A nanobody against the strand surface of a bacterial microcompartment protein

The surface this nanobody covers lies mainly across the beta strands of a bacterial microcompartment protein that forms a homohexamer. It mixes aliphatic side chains with small hydroxyl-bearing residues, glutamates and arginines. All structures and binding effects described here are computed predictions, and none is an experimental observation.

Target sequence: MKDALGLIETKGLVPAIEAADAMCKAANIALIGYENVGSGLVTVMVRGDVGAVNAAVESGIEAAGRIGCVVSSRVIARPHNDIEKIAAKHKT

Starting nanobody: QVQLQESGGGLVQAGGSLRLSCAVSGITDSINYGYWYRQAPGKQRELVAIILLLGTADYADSAKGRFTISRDNTKNTVYLQMDNLKPEDTAVYYCNADYRGAEYWGQGTQVTVSS

The predicted pose of the binder on its target:
């Protein structure tokens, strides 16, 4: 199922484009879109199977980090196995 | 202190509609991303919808076509419009937000859909 989401937030558009390119080359994912908020922060969002999204985000962080700053990243997986592990550590 | 407060839950007949609100207080600007999760009895918490700062959104397959996430940055509020509700949508719905690199959760609001 293609229910996993990957997010990479960069400082600047150029690292975001690099992240998106690397993500698409690394795995079979769909680029949902990106937002450039004008303050220099750009978010790229992709969707796909959890394994593909994990691989894509890992590759995107590496590629964007070579030429700029990755501010944050997040992978949101399907609820069964991965959510159980995350839920156990989620409470603050 | 940042706080998220959900409202709008309740009991509704199948086929009905509800609109959930998540008011964010304790901030001076806007949240980065807003999320709605839900957790049904005996099930794991699942992402229902996400909305980015400028309104780009995505949905779980179970919500597509029936649910709409939106936000009003002037009120620091995130919404979930739920139409054509089914008993399977019965759950506690949680608001979650990213703000300045940190993640915050609301206490949840119960949605119960009777057949």
């Amino acid at each position: 199922m293609k229910d996993a989401l990957g997010l990479i937030e960069t400082k600047g558009l150029v690292p975001a484009i690099e992240a998106a390119d690397a993500m698409c080359k690394a795995a079979n994912i769909a680029l949902i879109g990106y937002e450039n908020v004008g303050s220099g922060l750009v978010t790229v969002m992709v969707r796909g199977d959890v394994g593909a999204v994990n691989a894509a985000v890992e590759s995107g962080i590496e590629a964007a980090g070579r030429i700029g700053c990755v501010v944050s990243s997040r992978v949101i997986a399907r609820p069964h196995n991965d959510i159980e592990k995350i839920a156990a550590k989620h409470k603050t | 202190q940042v706080q998220l407060q959900e409202s709008g839950g309740g009991l509704v007949q199948a086929g009905g509609s509800l609109r959930l609100s998540c008011a964010v207080s304790g901030i001076t600007d806007s949240i980065n991303y807003g999320y709605w999760y839900r957790q049904a009895p005996g099930k794991q918490r699942e992402l229902v919808a996400i909305i980015l700062l400028l309104g780009t959104a995505d949905y779980a397959d179970s919500a597509k076509g029936r649910f709409t996430i939106s936000r009003d940055n002037t009120k620091n509020t995130v919404y979930l419009q739920m139409d054509n509700l089914k008993p399977e949508d019965t759950a506690v719905y949680y608001c979650n937000a990213d703000y300045r690199g940190a993640e915050y959760w609301g206490q949840g609001t119960q949605v119960t859909v009777s057949s």

Residues are numbered sequentially along each chain, not by an antibody scheme. Every swap is in the binder, and each round is built on and compared with the running best.

Round 1 introduces Asn32Ser/Leu53Arg/Leu54Gly, and the modelled interface improves. In CDR1, Asn32 only grazes target Glu9, whereas Ser32 hydrogen-bonds to it and to target Ser72. In CDR2, Arg53 keeps the leucine's contact with target Val37, reaches target Leu41 and forms a salt bridge with Glu9. Gly54 gives up side-chain packing but retains a backbone hydrogen bond to target Glu35. The pose shifts, costing binder Ile50 and Thr56 some packing while the backbone of binder Gly101 bonds to target Val71 and Ser72. No swap can take sole credit, and all three are carried forward.

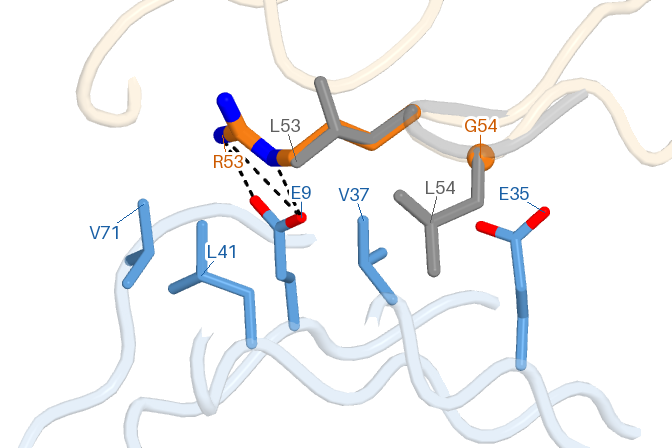
Leu53Arg and Leu54Gly near target Glu9, Glu35, Val37 and Leu41, with the old binder laid onto the new pose, old side chains in gray, new ones in orange and target residues in blue. In every panel, a dashed line is a polar contact in that particular model; a bond that most other predictions lack is treated as absent in the text.

In round 2, Ser32Glu/Gly54Asp/Gly101Met is predicted to diminish binding greatly. The variant cannot be placed with confidence, so its contacts are unknown. Ser32 and Gly54 bond to target Glu9 and Glu35 respectively, and acids in their place would plausibly be repelled. Methionine may also crowd the close backbone approach of CDR3. The running best stands.

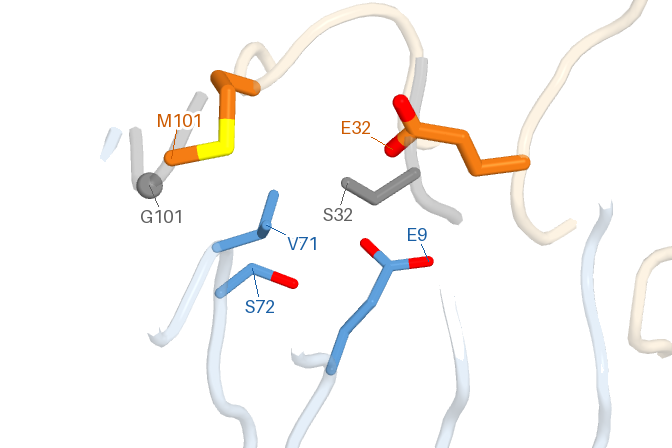
Ser32Glu and Gly101Met with target Glu9, Val71 and Ser72.

Round 3 tries Tyr33Ile/Arg100Gly/Glu103Asp, and the predicted effect is strongly negative. In the running best, Tyr33 of CDR1 lies against target Leu7 and Thr43. In CDR3, Glu103 pairs with target Arg74, while Arg100 makes only marginal contact. Losing the ring and shortening the acid could both matter, but no reliable pose emerges to show this, and the swaps are dropped.

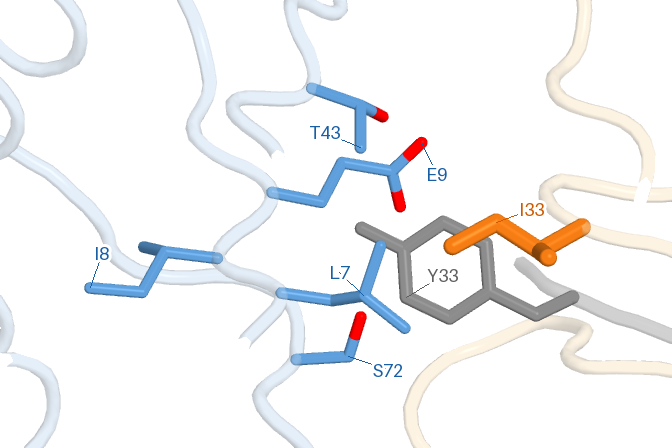
Tyr33Ile with target Leu7, Glu9, Thr43 and Ser72.

With Tyr33Phe in round 4, predicted binding is greatly improved. The tyrosine's hydrogen bonds to target Thr43 and the Glu9 backbone disappear, and the phenyl ring rests against target Leu7, Glu9, Thr43 and Ser72. The site appears to suit a ring of this size, while the hydroxyl's bonds may not repay the cost of accommodating it and stripping away its water. Phe33 joins the running best.

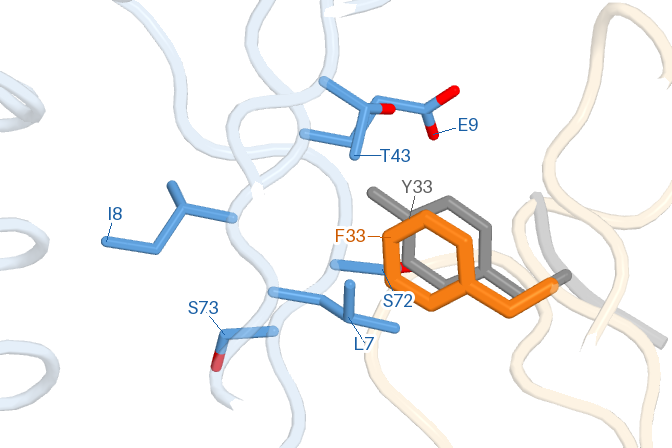
Tyr33Phe among target Leu7, Glu9, Thr43, Ser72 and Ser73.

Round 5, Ile50Pro/Ala97Gly, is far inferior by the score and is set aside. Ile50 of CDR2 touches target Leu5 and Leu7 beforehand, whereas Ala97 of CDR3 has no consistent target contact. The variant has no dependable pose. Proline removes a backbone hydrogen-bond donor and glycine adds flexibility, so either might unsettle the base of its loop.

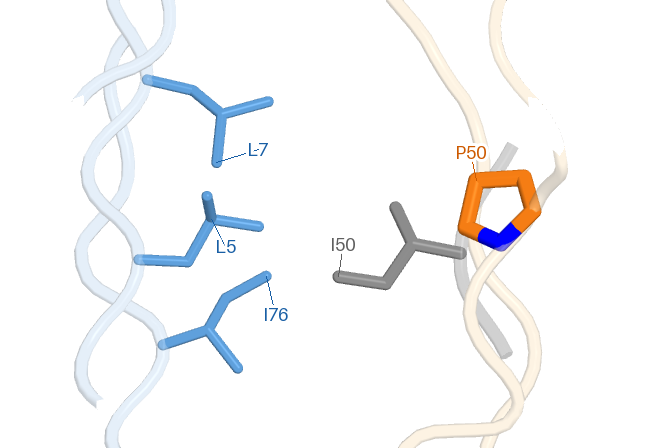
Ile50Pro with target Leu5, Leu7 and Ile76.

Round 6 makes the single swap Tyr35Asp, and the modelled interface deteriorates. The CDR1 tyrosine lies against target Arg74 and Ile76, and the aspartate trades that packing for a salt bridge to Arg74. Binder Phe33 and Leu52 gain contacts, yet this is not enough. Since Arg74 already pairs with acids in CDR3, another carboxylate may cost more to desolvate than it returns. Tyr35 stays.

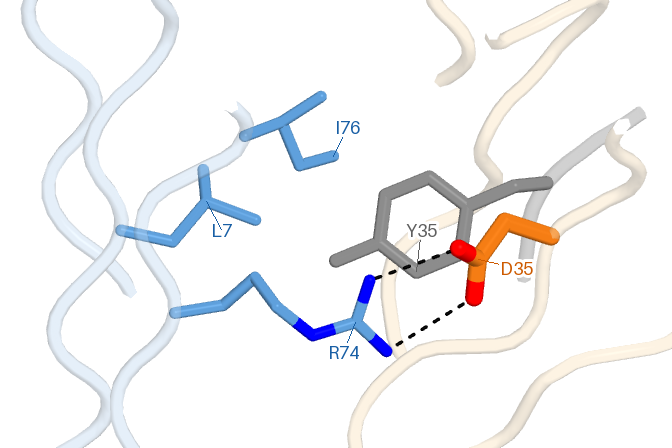
Tyr35Asp beside target Leu7, Arg74 and Ile76.

Phe33Leu/Asp98Ser follows in round 7, and predicted binding is sharply reduced. The pair removes both the CDR1 ring and the salt bridge from Asp98 in CDR3 to target Arg74. Either loss could be responsible, the resulting pose is uncertain, and neither swap is kept.

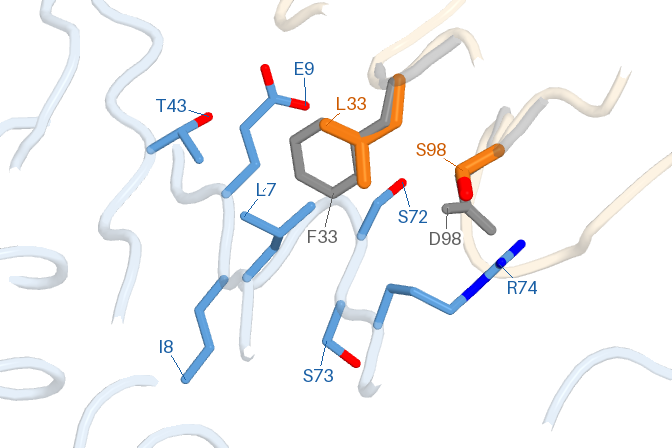
Phe33Leu/Asp98Ser laid onto the earlier pose, with target Leu7, Glu9, Thr43 and Arg74.

Round 8 combines Tyr35Gln/Thr56Trp, which is predicted to boost binding. In CDR2, Trp56 loses the threonine's side-chain hydrogen bond to target Glu35 but keeps the backbone one, and its indole covers the hydrophobic target residues Leu5 and Met45. Gln35 only brushes target Arg74 and Ile76. Binder Arg53 loses its backbone bond to Glu35, and binder Asn96 its bond to Arg74. Meanwhile Phe33 extends to target Ser73 and Arg74, and binder Leu52 to Met45. Those same gains accompany Tyr35Asp, which hints that the indole matters, although no variant isolates it. Both swaps enter the running best.

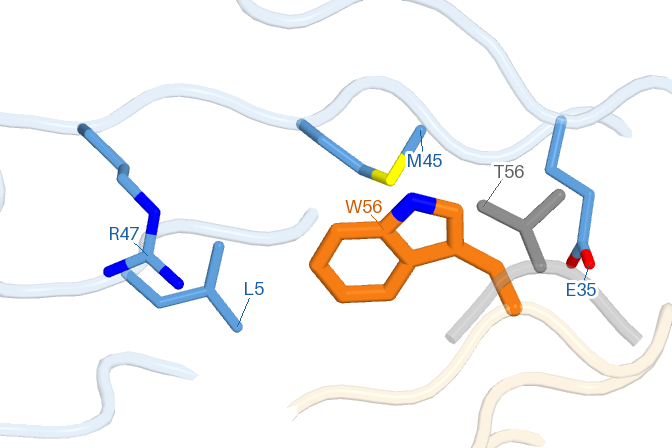
Thr56Trp with target Leu5, Glu35, Met45 and Arg47.

For Arg53Lys in round 9, the predicted effect is negative. Lysine makes the same salt bridge to target Glu9 and the same contacts with target Val37 and Leu41, so the contacts do not explain the difference. Arg53 is retained.

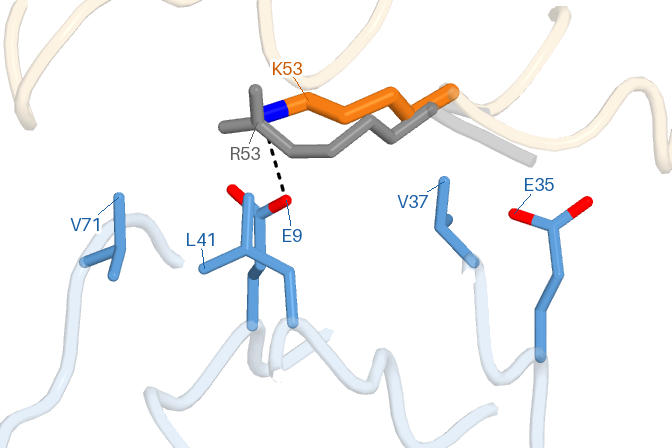
Arg53Lys near target Glu9, Val37 and Leu41.

In round 10, Phe33Trp/Ile50Trp/Trp56Leu makes the modelled interface deteriorate markedly. Trp33 keeps the phenylalanine's partners, adding target Ile8 and a hydrogen bond to target Thr43. Trp50 reaches target Leu5 as well as Ile76, while Leu56 retains Met45 but lets go of Leu5. The pose shifts, and Leu47 of the binder framework leaves Ile76. The larger rings may displace the binder from a better fit despite touching more residues. The variant is discarded.

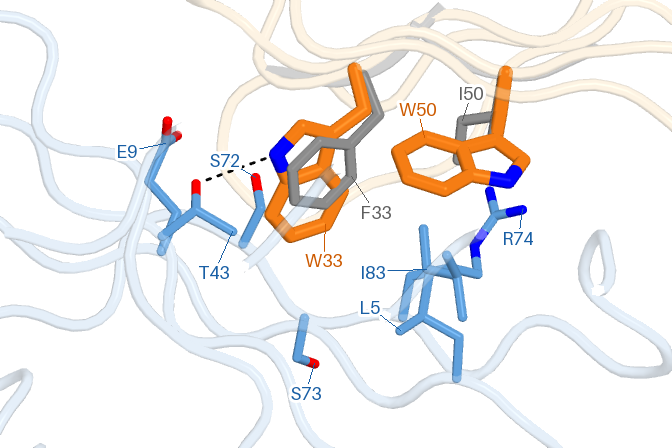
Phe33Trp and Ile50Trp, the old binder laid onto the new pose, with target Leu5, Glu9, Thr43 and Arg74.

Round 11 brings Leu52Glu/Asp98Ala, and predicted binding is much reduced. Leu52 of CDR2 sits among target Leu7, Glu35, Thr43 and Met45, where a glutamate would probably face both burial and a like charge. Alanine, for its part, cannot pair with target Arg74. Without a trustworthy pose these remain inferences, and the running best is unchanged.

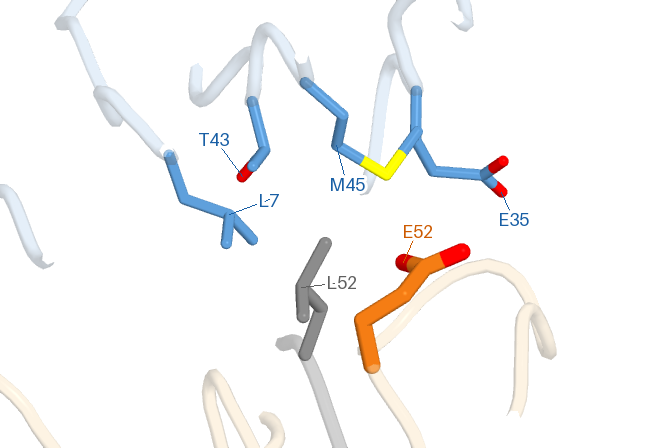
Leu52Glu among target Leu7, Glu35, Thr43 and Met45.

Phe33Ile alone, in round 12, is far inferior by the score. Isoleucine still meets target Leu7 and Arg74 but no longer reaches target Glu9, Thr43, Ser72 or Ser73, and the neighbouring binder Ser32 loses its hydrogen bonds. Hydrophobicity without the ring's flat reach seems insufficient here, and Phe33 remains.

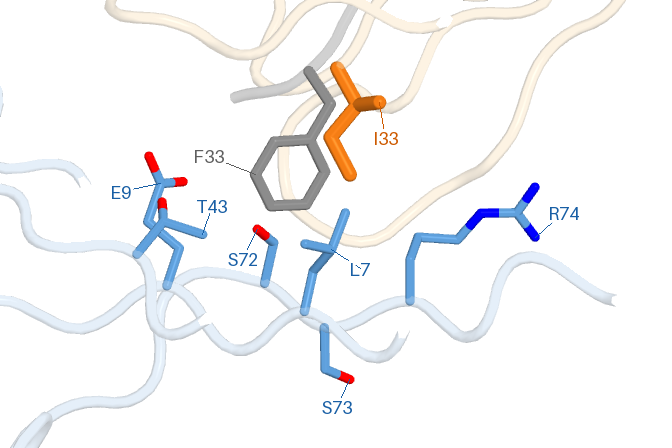
Phe33Ile with target Leu7, Glu9, Thr43, Ser72 and Arg74.

Round 13 tests Phe33Ser, with a strongly negative predicted effect. Serine finds no lasting contact with the target. Binder Ile50 picks up target Leu5, but Gly101 loses its backbone bonds to target Val71 and Ser72, suggesting that the ring also helps to seat CDR3. The swap is not adopted.

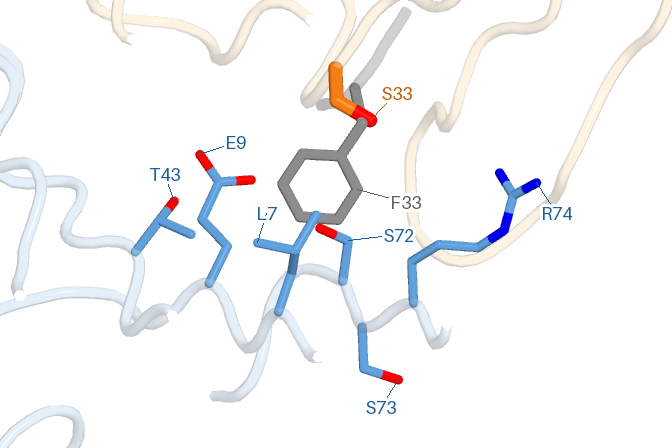
Phe33Ser with target Leu7, Thr43, Ser72, Ser73 and Arg74.

In round 14, Phe33Tyr/Arg53Met/Asp98Gly is predicted to diminish binding severely. It restores the hydroxyl removed in round 4 and eliminates charges that pair with target Glu9 and Arg74. Each change could contribute, but the complex is too uncertain to interpret, and none is carried forward.

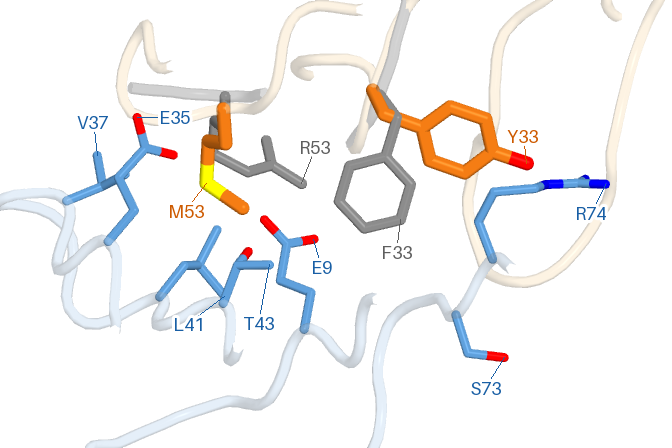
Phe33Tyr and Arg53Met laid onto the earlier pose, with target Glu9, Val37, Leu41 and Thr43.

With Asp98Trp in round 15, the modelled interface deteriorates greatly. Tryptophan lies against target Arg74 in place of the salt bridge. Binder Glu103 loses its packing against that arginine, and Phe33 parts from target Glu9 and Thr43. Both the missing charge and the added bulk are plausible causes, and Asp98 is kept.

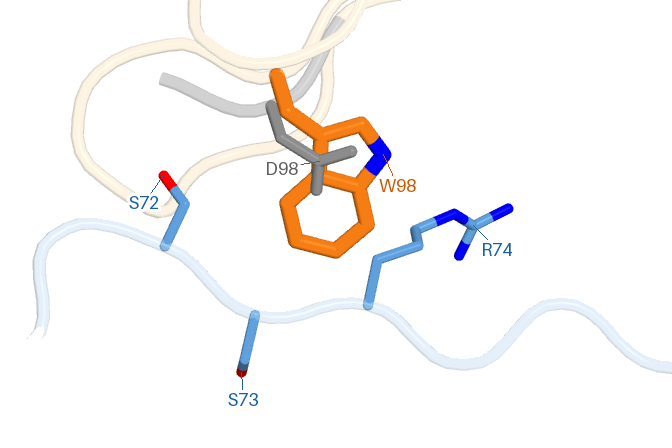
Asp98Trp beside target Ser72, Ser73 and Arg74.

Round 16 applies Ser32Arg/Leu52Tyr/Arg53His, and predicted binding is again far reduced. No pose is assigned with confidence. Arginine and tyrosine may overfill the spaces occupied by Ser32 and Leu52, while histidine, shorter and mostly neutral, is unlikely to reproduce the salt bridge to target Glu9. These swaps are rejected.

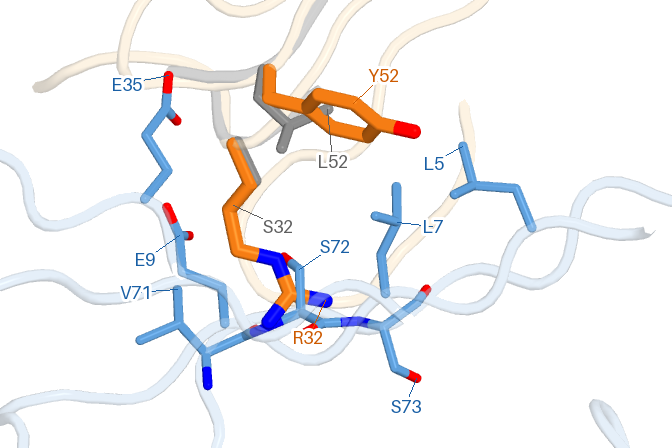
Leu52Tyr and Ser32Arg laid onto the earlier pose, with target Leu7, Glu9, Glu35 and Ser72.

The best design overall is that of round 8, carrying Asn32Ser/Tyr33Phe/Tyr35Gln/Leu53Arg/Leu54Gly/Thr56Trp. It is far superior to the start by the score, and its interface is predicted with confidence.

Final nanobody: QVQLQESGGGLVQAGGSLRLSCAVSGITDSISFGQWYRQAPGKQRELVAIILRGGWADYADSAKGRFTISRDNTKNTVYLQMDNLKPEDTAVYYCNADYRGAEYWGQGTQVTVSS

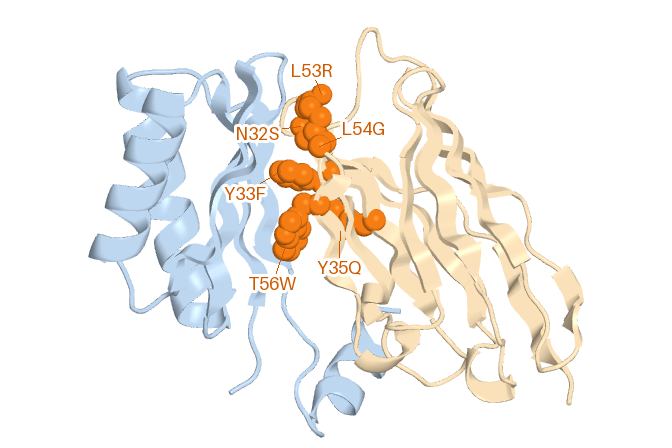
The whole final complex, with the target in pale blue, the binder in pale orange and side chains that differ from the start as orange spheres.

The predictions most clearly favor phenylalanine at binder position 33, lying across target Leu7, Glu9, Thr43 and Ser72 to Arg74. Around it they favor complementary charges: binder Arg53, in preference to lysine, for target Glu9, and binder Asp98, alongside Glu103, for target Arg74. With support only from combined swaps, they also favor a small hydrogen-bonding side chain at binder position 32, leucine at 52 and tryptophan at 56 over target Met45, and glycines at 54 and 101, where the backbone makes the bonds. They disfavor smaller or non-aromatic residues at 33, a hydroxyl on that ring, aspartate at 35 and loss of the acid at 98. Less certainly, they also argue against proline at 50, paired tryptophans at 33 and 50, and acids facing target Glu9 or Glu35.